A phenylalanine set among methionines in a helix is the most distinctive residue of this site on a sterol-binding domain protein from Herpetosiphonaceae. The site is largely hydrophobic, and the 66-residue minibinder designed against it makes contact mainly through two helices. All structures and outcomes described here are computed predictions, untested by experiment.

Target sequence: MADLSTITVSDYIATALPEQLASQSGGLEDATYAIQYLVDGTAYAVSYSAGRGEVVNGTVENPLLTVTLDEPTWRGVITEETASADALVSPAKMSASRMEKLQNLKGKFNLELTKADGSVAYSTTTFNGVDTPEVTLMMKAEDYAKILKGELNSQMAFMTGKLKFKGDMNFLMKLGTLM

Starting binder sequence: MFFLFFVMFMIKEISENMPELLEEIREMAENEEDPEKKEEYREKEEELSEQVEQFQEFKEEERKEN

Modelled complex:
């Protein structure tokens, strides 16, 4: 079994990811969609059809989501450090209602987390290949972690300016309906 | 992908409660004694008031399409 804490993106998509996809069951069997990942310049995707996912090296056409992340964030995802987070976007848990909303959503969401050393962890999700409208959520990485731990309320963070949005409000509201 | 879900959850919590958040920021601005923080809350209140109007228009358009 591959050690996900140190595996490269290339080795992950060649070994661990195909094994994970082969062991999955359930999901929307009549939906065909793909999730494109861009990890620090390395492209791969997962193409879903008939309730099963398959690895694609490189890029796909018309992905439902294009997710761009740096390697540390990507590693957090694949090691399941956030697996206890709600897995609503997992292929096994995709609902017809959520799929319909995702298929009709067009735009780009950015997350900017400012670290203690002043550097910014930046990630982007593009819905259905369209870069507009665009909205960005901005906050300190420390405050983001507090919200994850339940130590800071997201509504309070917004009211006090610790969590900020910039961009298209209508798109922001549509994003809120995905839940 | 899990971080996206968490972020969408935060957005949902904020957007669903905007009228209540508007009332809360008004109270915070009224009670704040630090003039810089008070002005910051007043600016947020004005922004939130505009967003509440947009949200109400968005909900009305969705209702008409039912």
């Amino acid at each position: 079994m591959a050690d996900l804490s140190t595996i490269t993106v290339s080795d992950y998509i060649a070994t661990a990811l195909p094994e994970q996809l082969a062991s999955q069951s359930g999901g929307l069997e009549d939906a065909t969609y793909a999730i494109q990942y861009l990890v620090d310049g390395t492209a791969y995707a997962v193409s879903y059809s008939a309730g099963r996912g398959e690895v694609v090296n490189g890029t796909v056409e018309n992905p439902l989501l294009t997710v761009t992340l740096d390697e540390p964030t990507w590693r957090g995802v694949i090691t399941e450090e956030t697996a206890s987070a709600d897995a609503l976007v997992s292929p096994a848990k995709m609902s017809a209602s959520r799929m319909e909303k995702l298929q009709n959503l067009k735009g780009k969401f950015n997350l900017e987390l400012t670290k203690a050393d002043g550097s910014v962890a930046y990630s982007t999700t593009t819905f259905n290949g369209v870069d507009t409208p665009e909205v960005t959520l901005m906050m300190k990485a420390e405050d983001y972690a507090k919200i994850l731990k339940g130590e800071l309320n997201s509504q309070m963070a917004f009211m006090t300016g610790k969590l900020k949005f910039k961009g298209d409000m209508n798109f922001l509201m549509k994003l809120g309906t995905l839940m | 992908m899990f971080f996206l879900f968490f972020v969408m959850f935060m957005i949902k919590e904020i957007s669903e409660n905007m009228p209540e958040l508007l009332e809360e920021i008004r109270e915070m601005a009224e009670n704040e004694e630090d003039p810089e923080k008070k002005e910051e809350y007043r600016e947020k209140e004005e922004e939130l008031s505009e967003q509440v109007e947009q949200f109400q228009e968005f909900k009305e358009e969705e209702r008409k399409e039912n």

The binder's first helix lies along the site, with Ile11 against target Phe109, Phe165, Leu172 and Leu175. That distinctive phenylalanine, target Phe158, meets binder Ile14, Leu21 and, from the second helix, Leu48. Each round is compared with the current lead, initially the starting design.

The first round makes V7I in the first helix, and is predicted to leave the stability of the complex essentially unchanged. Binder Val7 touches target Phe109 and Tyr144, whereas isoleucine touches Phe109 and Leu111. The extra carbon seems merely to exchange one hydrophobic partner for another, and valine stays.

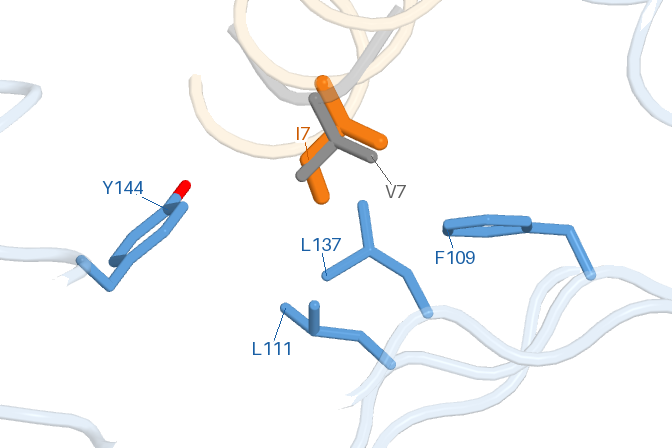
V7I with target Phe109, Leu111, Leu137 and Tyr144, showing the old side chain in gray, the new one in orange and target residues in blue. These views use one predicted model apiece and draw its polar contacts as dashes; the text follows the consensus of the predictions, so the two can differ.

As far as predicted binding goes, M1Q, in the binder's N-terminal loop, is neutral. Methionine rests against target Ile35 and Val89, and glutamine against Leu88 instead. A chain end may simply rearrange to accommodate a polar residue. The mutation is not kept.

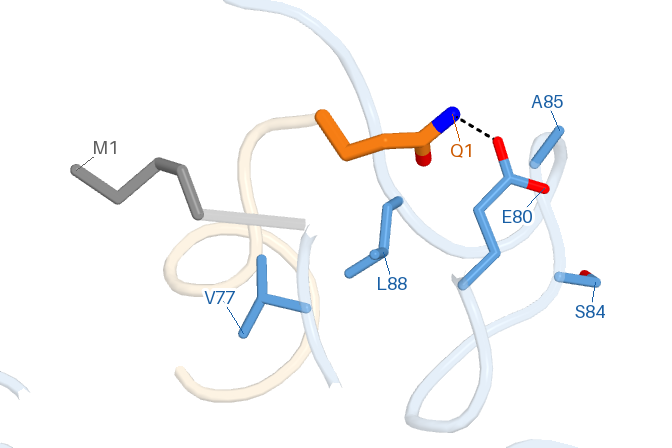
M1Q with target Val77, Glu80, Ser84, Ala85 and Leu88, the old binder overlaid on the new pose.

For E40A, in the second helix, the model estimates no real change in binding. Neither residue makes lasting contact with the target, which probably explains why the charge is dispensable. The current lead stands.

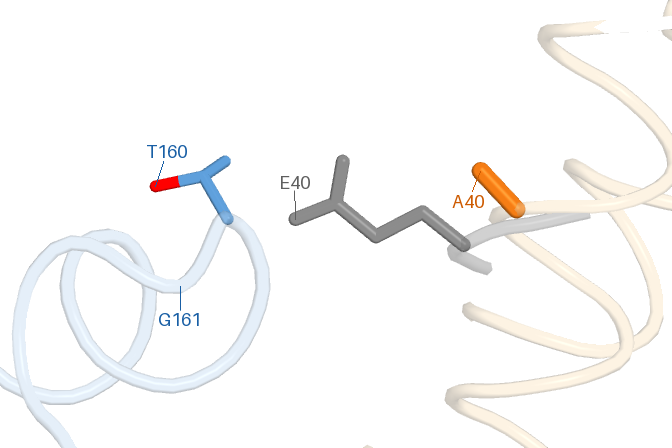
E40A with target Thr160 and Gly161.

The predicted outcome of I14Y, in the first helix, is a loss of binding. Binder Ile14 fits among target Ser154, Phe158, Leu163 and Phe165, but with tyrosine the binder can no longer be placed reliably. A large ring bearing a hydroxyl plausibly overfills this mostly nonpolar space, and isoleucine is retained.

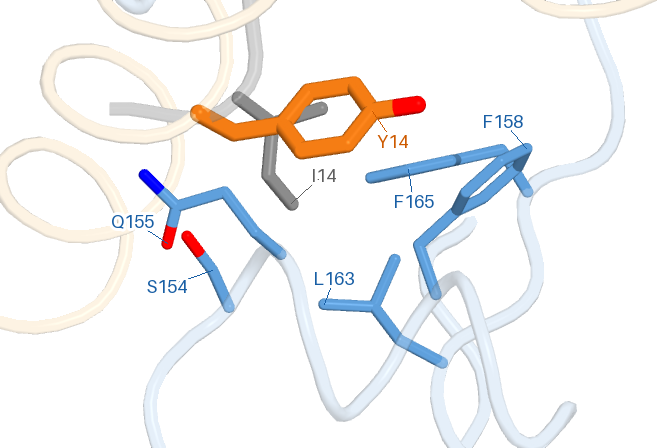
I14Y with target Ser154, Gln155, Phe158, Leu163 and Phe165.

Y41V and F58Y, both in the second helix, together seem to hurt predicted binding. Binder Tyr41 has no persistent target contact, while Phe58 lies against target Met173 and Lys174. The variant's pose is too uncertain for contacts to explain the loss or assign it to either mutation, and both are discarded.

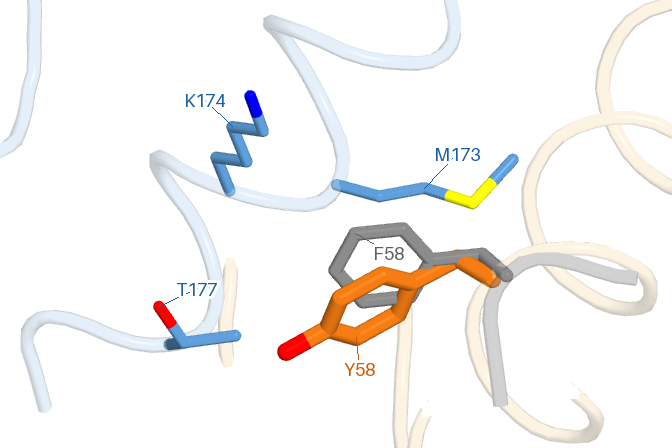
F58Y with target Met173, Lys174 and Thr177, the variant overlaid on the earlier design's pose.

Following F6I in the first helix, combined with F58Y, the modelled complex is about equally stable. Binder Phe6 covers target Tyr144, Ile147 and Leu148, of which isoleucine reaches only Leu148. Tyr58 preserves the contacts with Met173 and Lys174. Its tolerance here casts suspicion on Y41V in the previous round, perhaps through an effect on the binder's own fold, although Y41V is not tested alone. The current lead is unchanged.

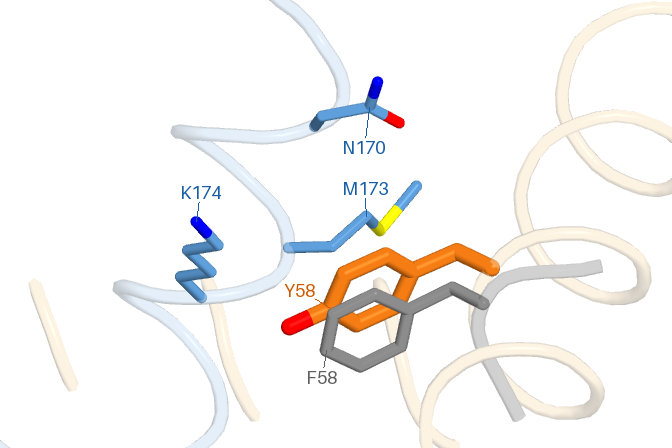
F58Y with target Asn170, Met173 and Lys174.

Pairing F6L with E13Q in the first helix leaves the predicted complex much as it was. Binder Leu6 holds target Tyr144 and Leu148 but loses Ile147. Glu13 hydrogen-bonds to target Gln155, whereas glutamine only grazes Ser154 and Gln155. That bond appears expendable, perhaps because water can replace it. Neither mutation is adopted.

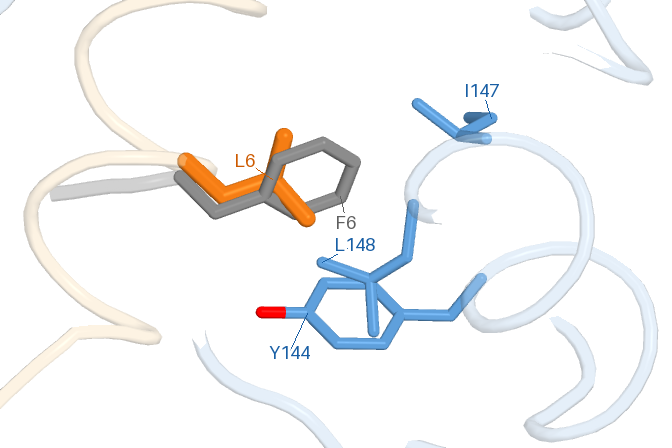
F6L with target Tyr144, Ile147 and Leu148.

For predicted binding, the combination of L21D in the first helix and K44R in the second is beneficial. Binder Leu21 touches target Gln155, Phe158 and Met159, while aspartate keeps only Met159. Lys44 scarcely reaches Met159, but arginine hydrogen-bonds to the backbone of Phe158 and Met159 and lies against Thr160 and Gly161. Its guanidinium group suits the carbonyls exposed where a helix ends, and may outweigh the packing lost at position 21, though the effects are not separated. Both mutations enter the current lead.

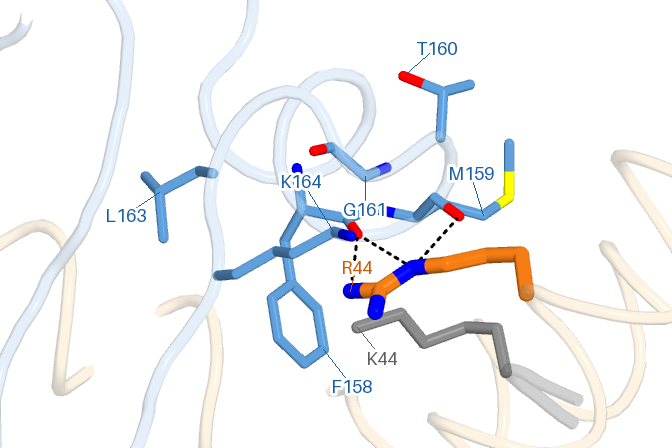
K44R with target Phe158, Met159, Thr160, Gly161, Leu163 and Lys164.

The model estimates that Q51I with F55Y, both in the second helix, boosts binding. In the current lead, binder Gln51 hydrogen-bonds to the backbone of target Phe165 and touches Met169; isoleucine gives these up to meet Phe158. Tyr55 rests on target Met173 as phenylalanine did. More nonpolar cover for Phe158 is a plausible explanation, but credit belongs to the pair, which is carried forward.

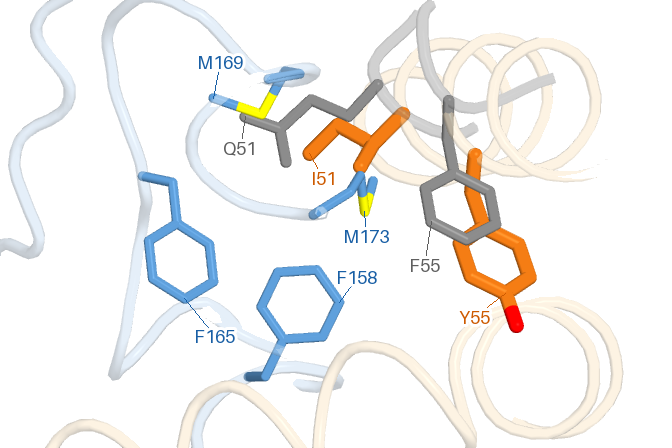
Q51I and F55Y with target Phe158, Phe165, Met169 and Met173.

The computed outcome of E24G, in the first helix, is a gain in binding. Binder Glu24 lies against target Met159, which glycine hardly touches. Binder Ile25 also loses Met159, and Met28 shifts from it to Thr160. These contacts do not readily explain the gain, and glycine usually weakens helices, but removing a charge beside a nonpolar side chain may help. Gly24 joins the current lead.

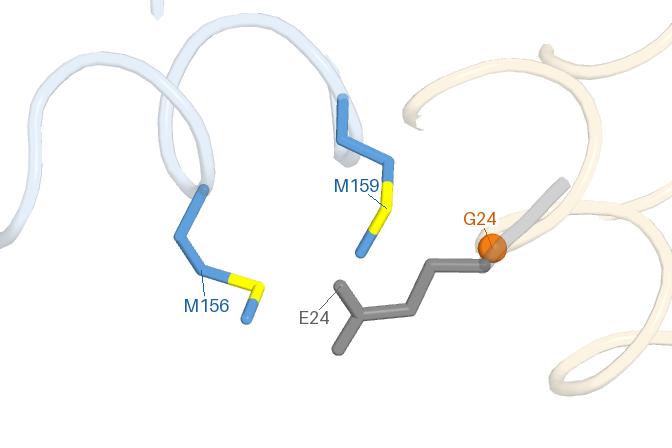
E24G with target Met156 and Met159.

K12R in the first helix, with L48I in the second, looks neutral for predicted binding. Binder Arg12 keeps lysine's contacts with target Gly176 and Met179 and adds a hydrogen bond to the Met179 backbone. Ile48, like leucine, touches Phe158 and Met159. A bond to the target's potentially mobile terminus may be worth little, and the pair is set aside.

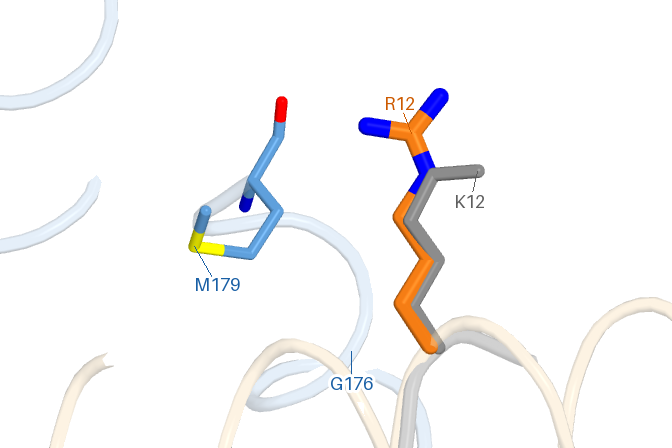
K12R with target Gly176 and Met179.

Following F6M and V7W in the first helix, the complex is expected to be about as stable as before. Binder Met6 retains only target Leu148. Trp7 keeps Phe109 and trades Tyr144 for Thr125, Phe127 and Leu175, while neighboring binder residues rearrange their contacts. There appears to be room for a large ring, but gains and losses may cancel. Neither mutation is kept.

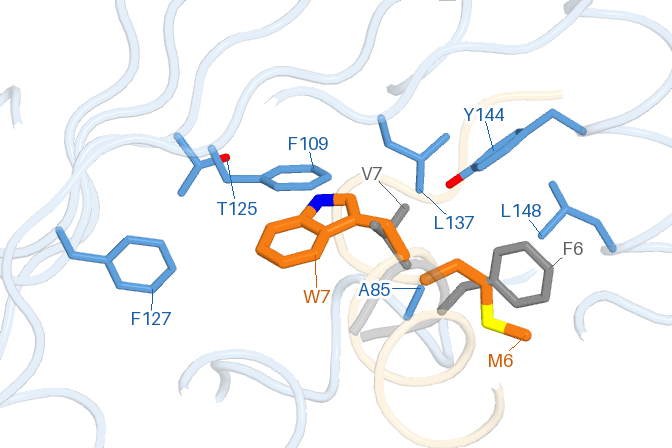
V7W and F6M with target Ala85, Phe109, Thr125, Phe127, Leu137, Tyr144 and Leu148.

F5Y, early in the first helix, neither stabilizes nor destabilizes the predicted complex appreciably. Both rings touch target Ala87, Leu88 and Met179. The variant adds a hydrogen bond to Asp86, but through the binder's backbone, so the hydroxyl has no evident role. Phenylalanine remains.

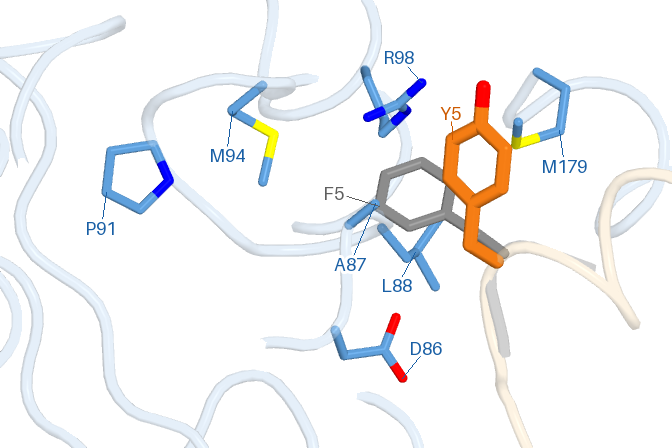
F5Y with target Asp86, Ala87, Leu88, Pro91, Met94, Arg98 and Met179.

As far as predicted binding goes, R44F with F58H, in the second helix, is severely detrimental. Binder Phe44 touches target Phe158 but cannot form arginine's backbone hydrogen bonds, and loses Thr160 and Gly161. The more polar His58 loses phenylalanine's contacts with Asn170, Met173 and Lys174, and binder Ile51 leaves Phe158 for Met169. The helix apparently loses its hold in separate places, so neither mutation can be blamed alone. Both are rejected.

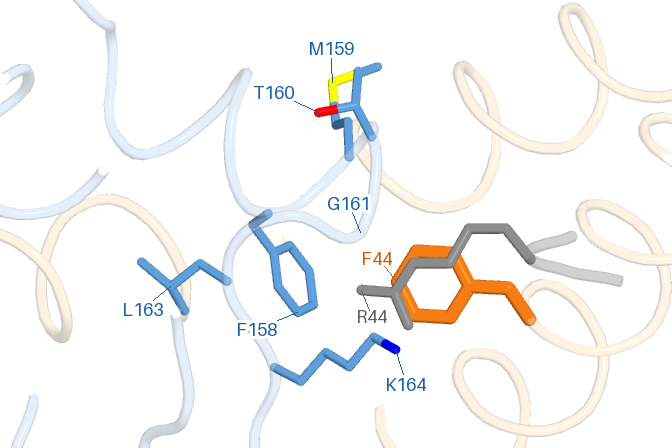
R44F with target Phe158, Met159, Thr160, Gly161, Leu163 and Lys164.

For F5I with F6E, in the first helix, the model estimates little change in binding. Binder Ile5 preserves the contacts with target Ala87, Leu88 and Met179, while Glu6 keeps only Leu148. Tolerance of even a charge suggests that position 6 is partly exposed, and position 5 seems not to need a ring. The current lead stands.

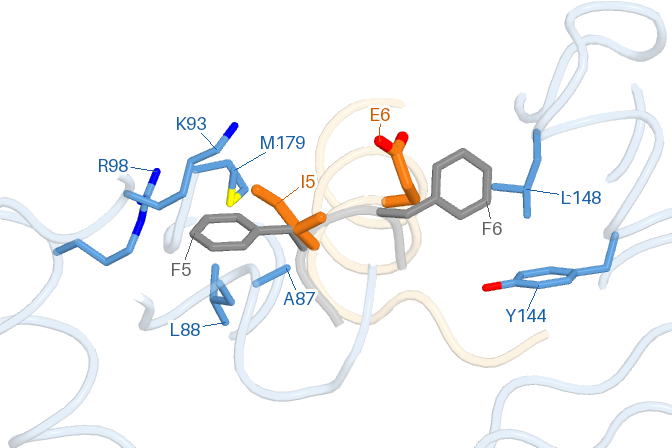
F5I and F6E with target Ala87, Leu88, Lys93, Arg98, Tyr144, Leu148 and Met179.

The predicted outcome of F9W, in the first helix, is no real change in binding. Either ring only brushes target Met179, so the added bulk probably finds nothing to fill. It is not adopted.

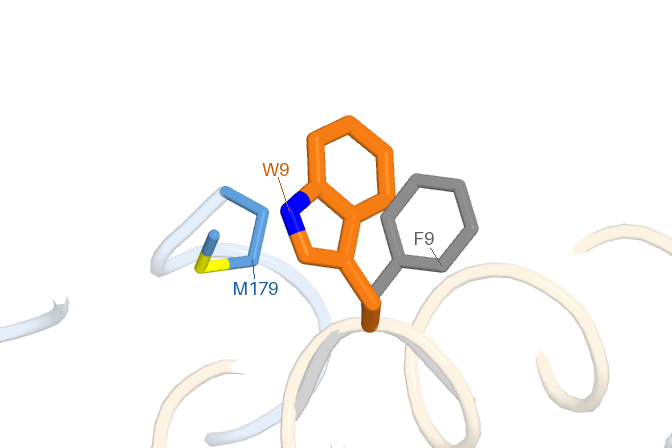
F9W with target Met179.

D21I, in the first helix, appears to help predicted binding. In the current lead, binder Asp21 hydrogen-bonds to target Gln155 and touches Met159. Isoleucine forfeits the bond but touches both residues and regains Phe158, as the original leucine did. Nonpolar packing seems more valuable here, which also suggests that Arg44 drove the earlier gain with L21D. Ile21 is kept.

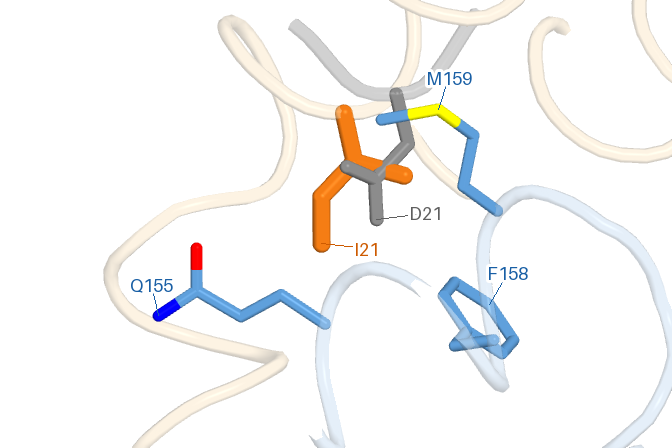
D21I with target Gln155, Phe158 and Met159.

This design is the best overall, with a confidently modelled interface and far better predicted binding than the start. Its net mutations are L21I, E24G, K44R, Q51I and F55Y.

Final binder sequence: MFFLFFVMFMIKEISENMPEILEGIREMAENEEDPEKKEEYREREEELSEIVEQYQEFKEEERKEN

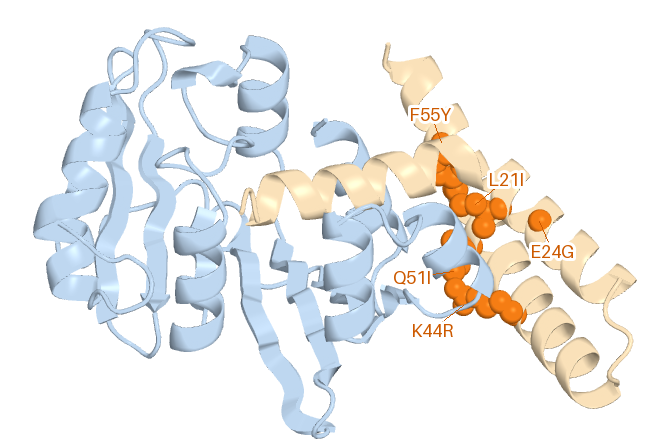
The final complex, with the target in pale blue, the binder in pale orange and side chains that differ from the start as orange spheres.

Against this target, the predictions favor surrounding Phe158 and Met159 with aliphatic side chains at binder positions 14, 21, 48 and 51, with arginine at 44 to bond to their backbone. They also favor glycine over glutamate at 24, and the better designs keep phenylalanine or tyrosine at 55 and 58 against target Met173. Hydrophobic residues at binder positions 3 to 8, 10 and 11 form the remaining core of the interface, though several go untested and the substitutions tried at 5, 6 and 7 bring no predicted gain. The predictions argue against tyrosine at 14, aspartate at 21, Y41V paired with F58Y and, most strongly, replacing Arg44 and Phe58 together with phenylalanine and histidine.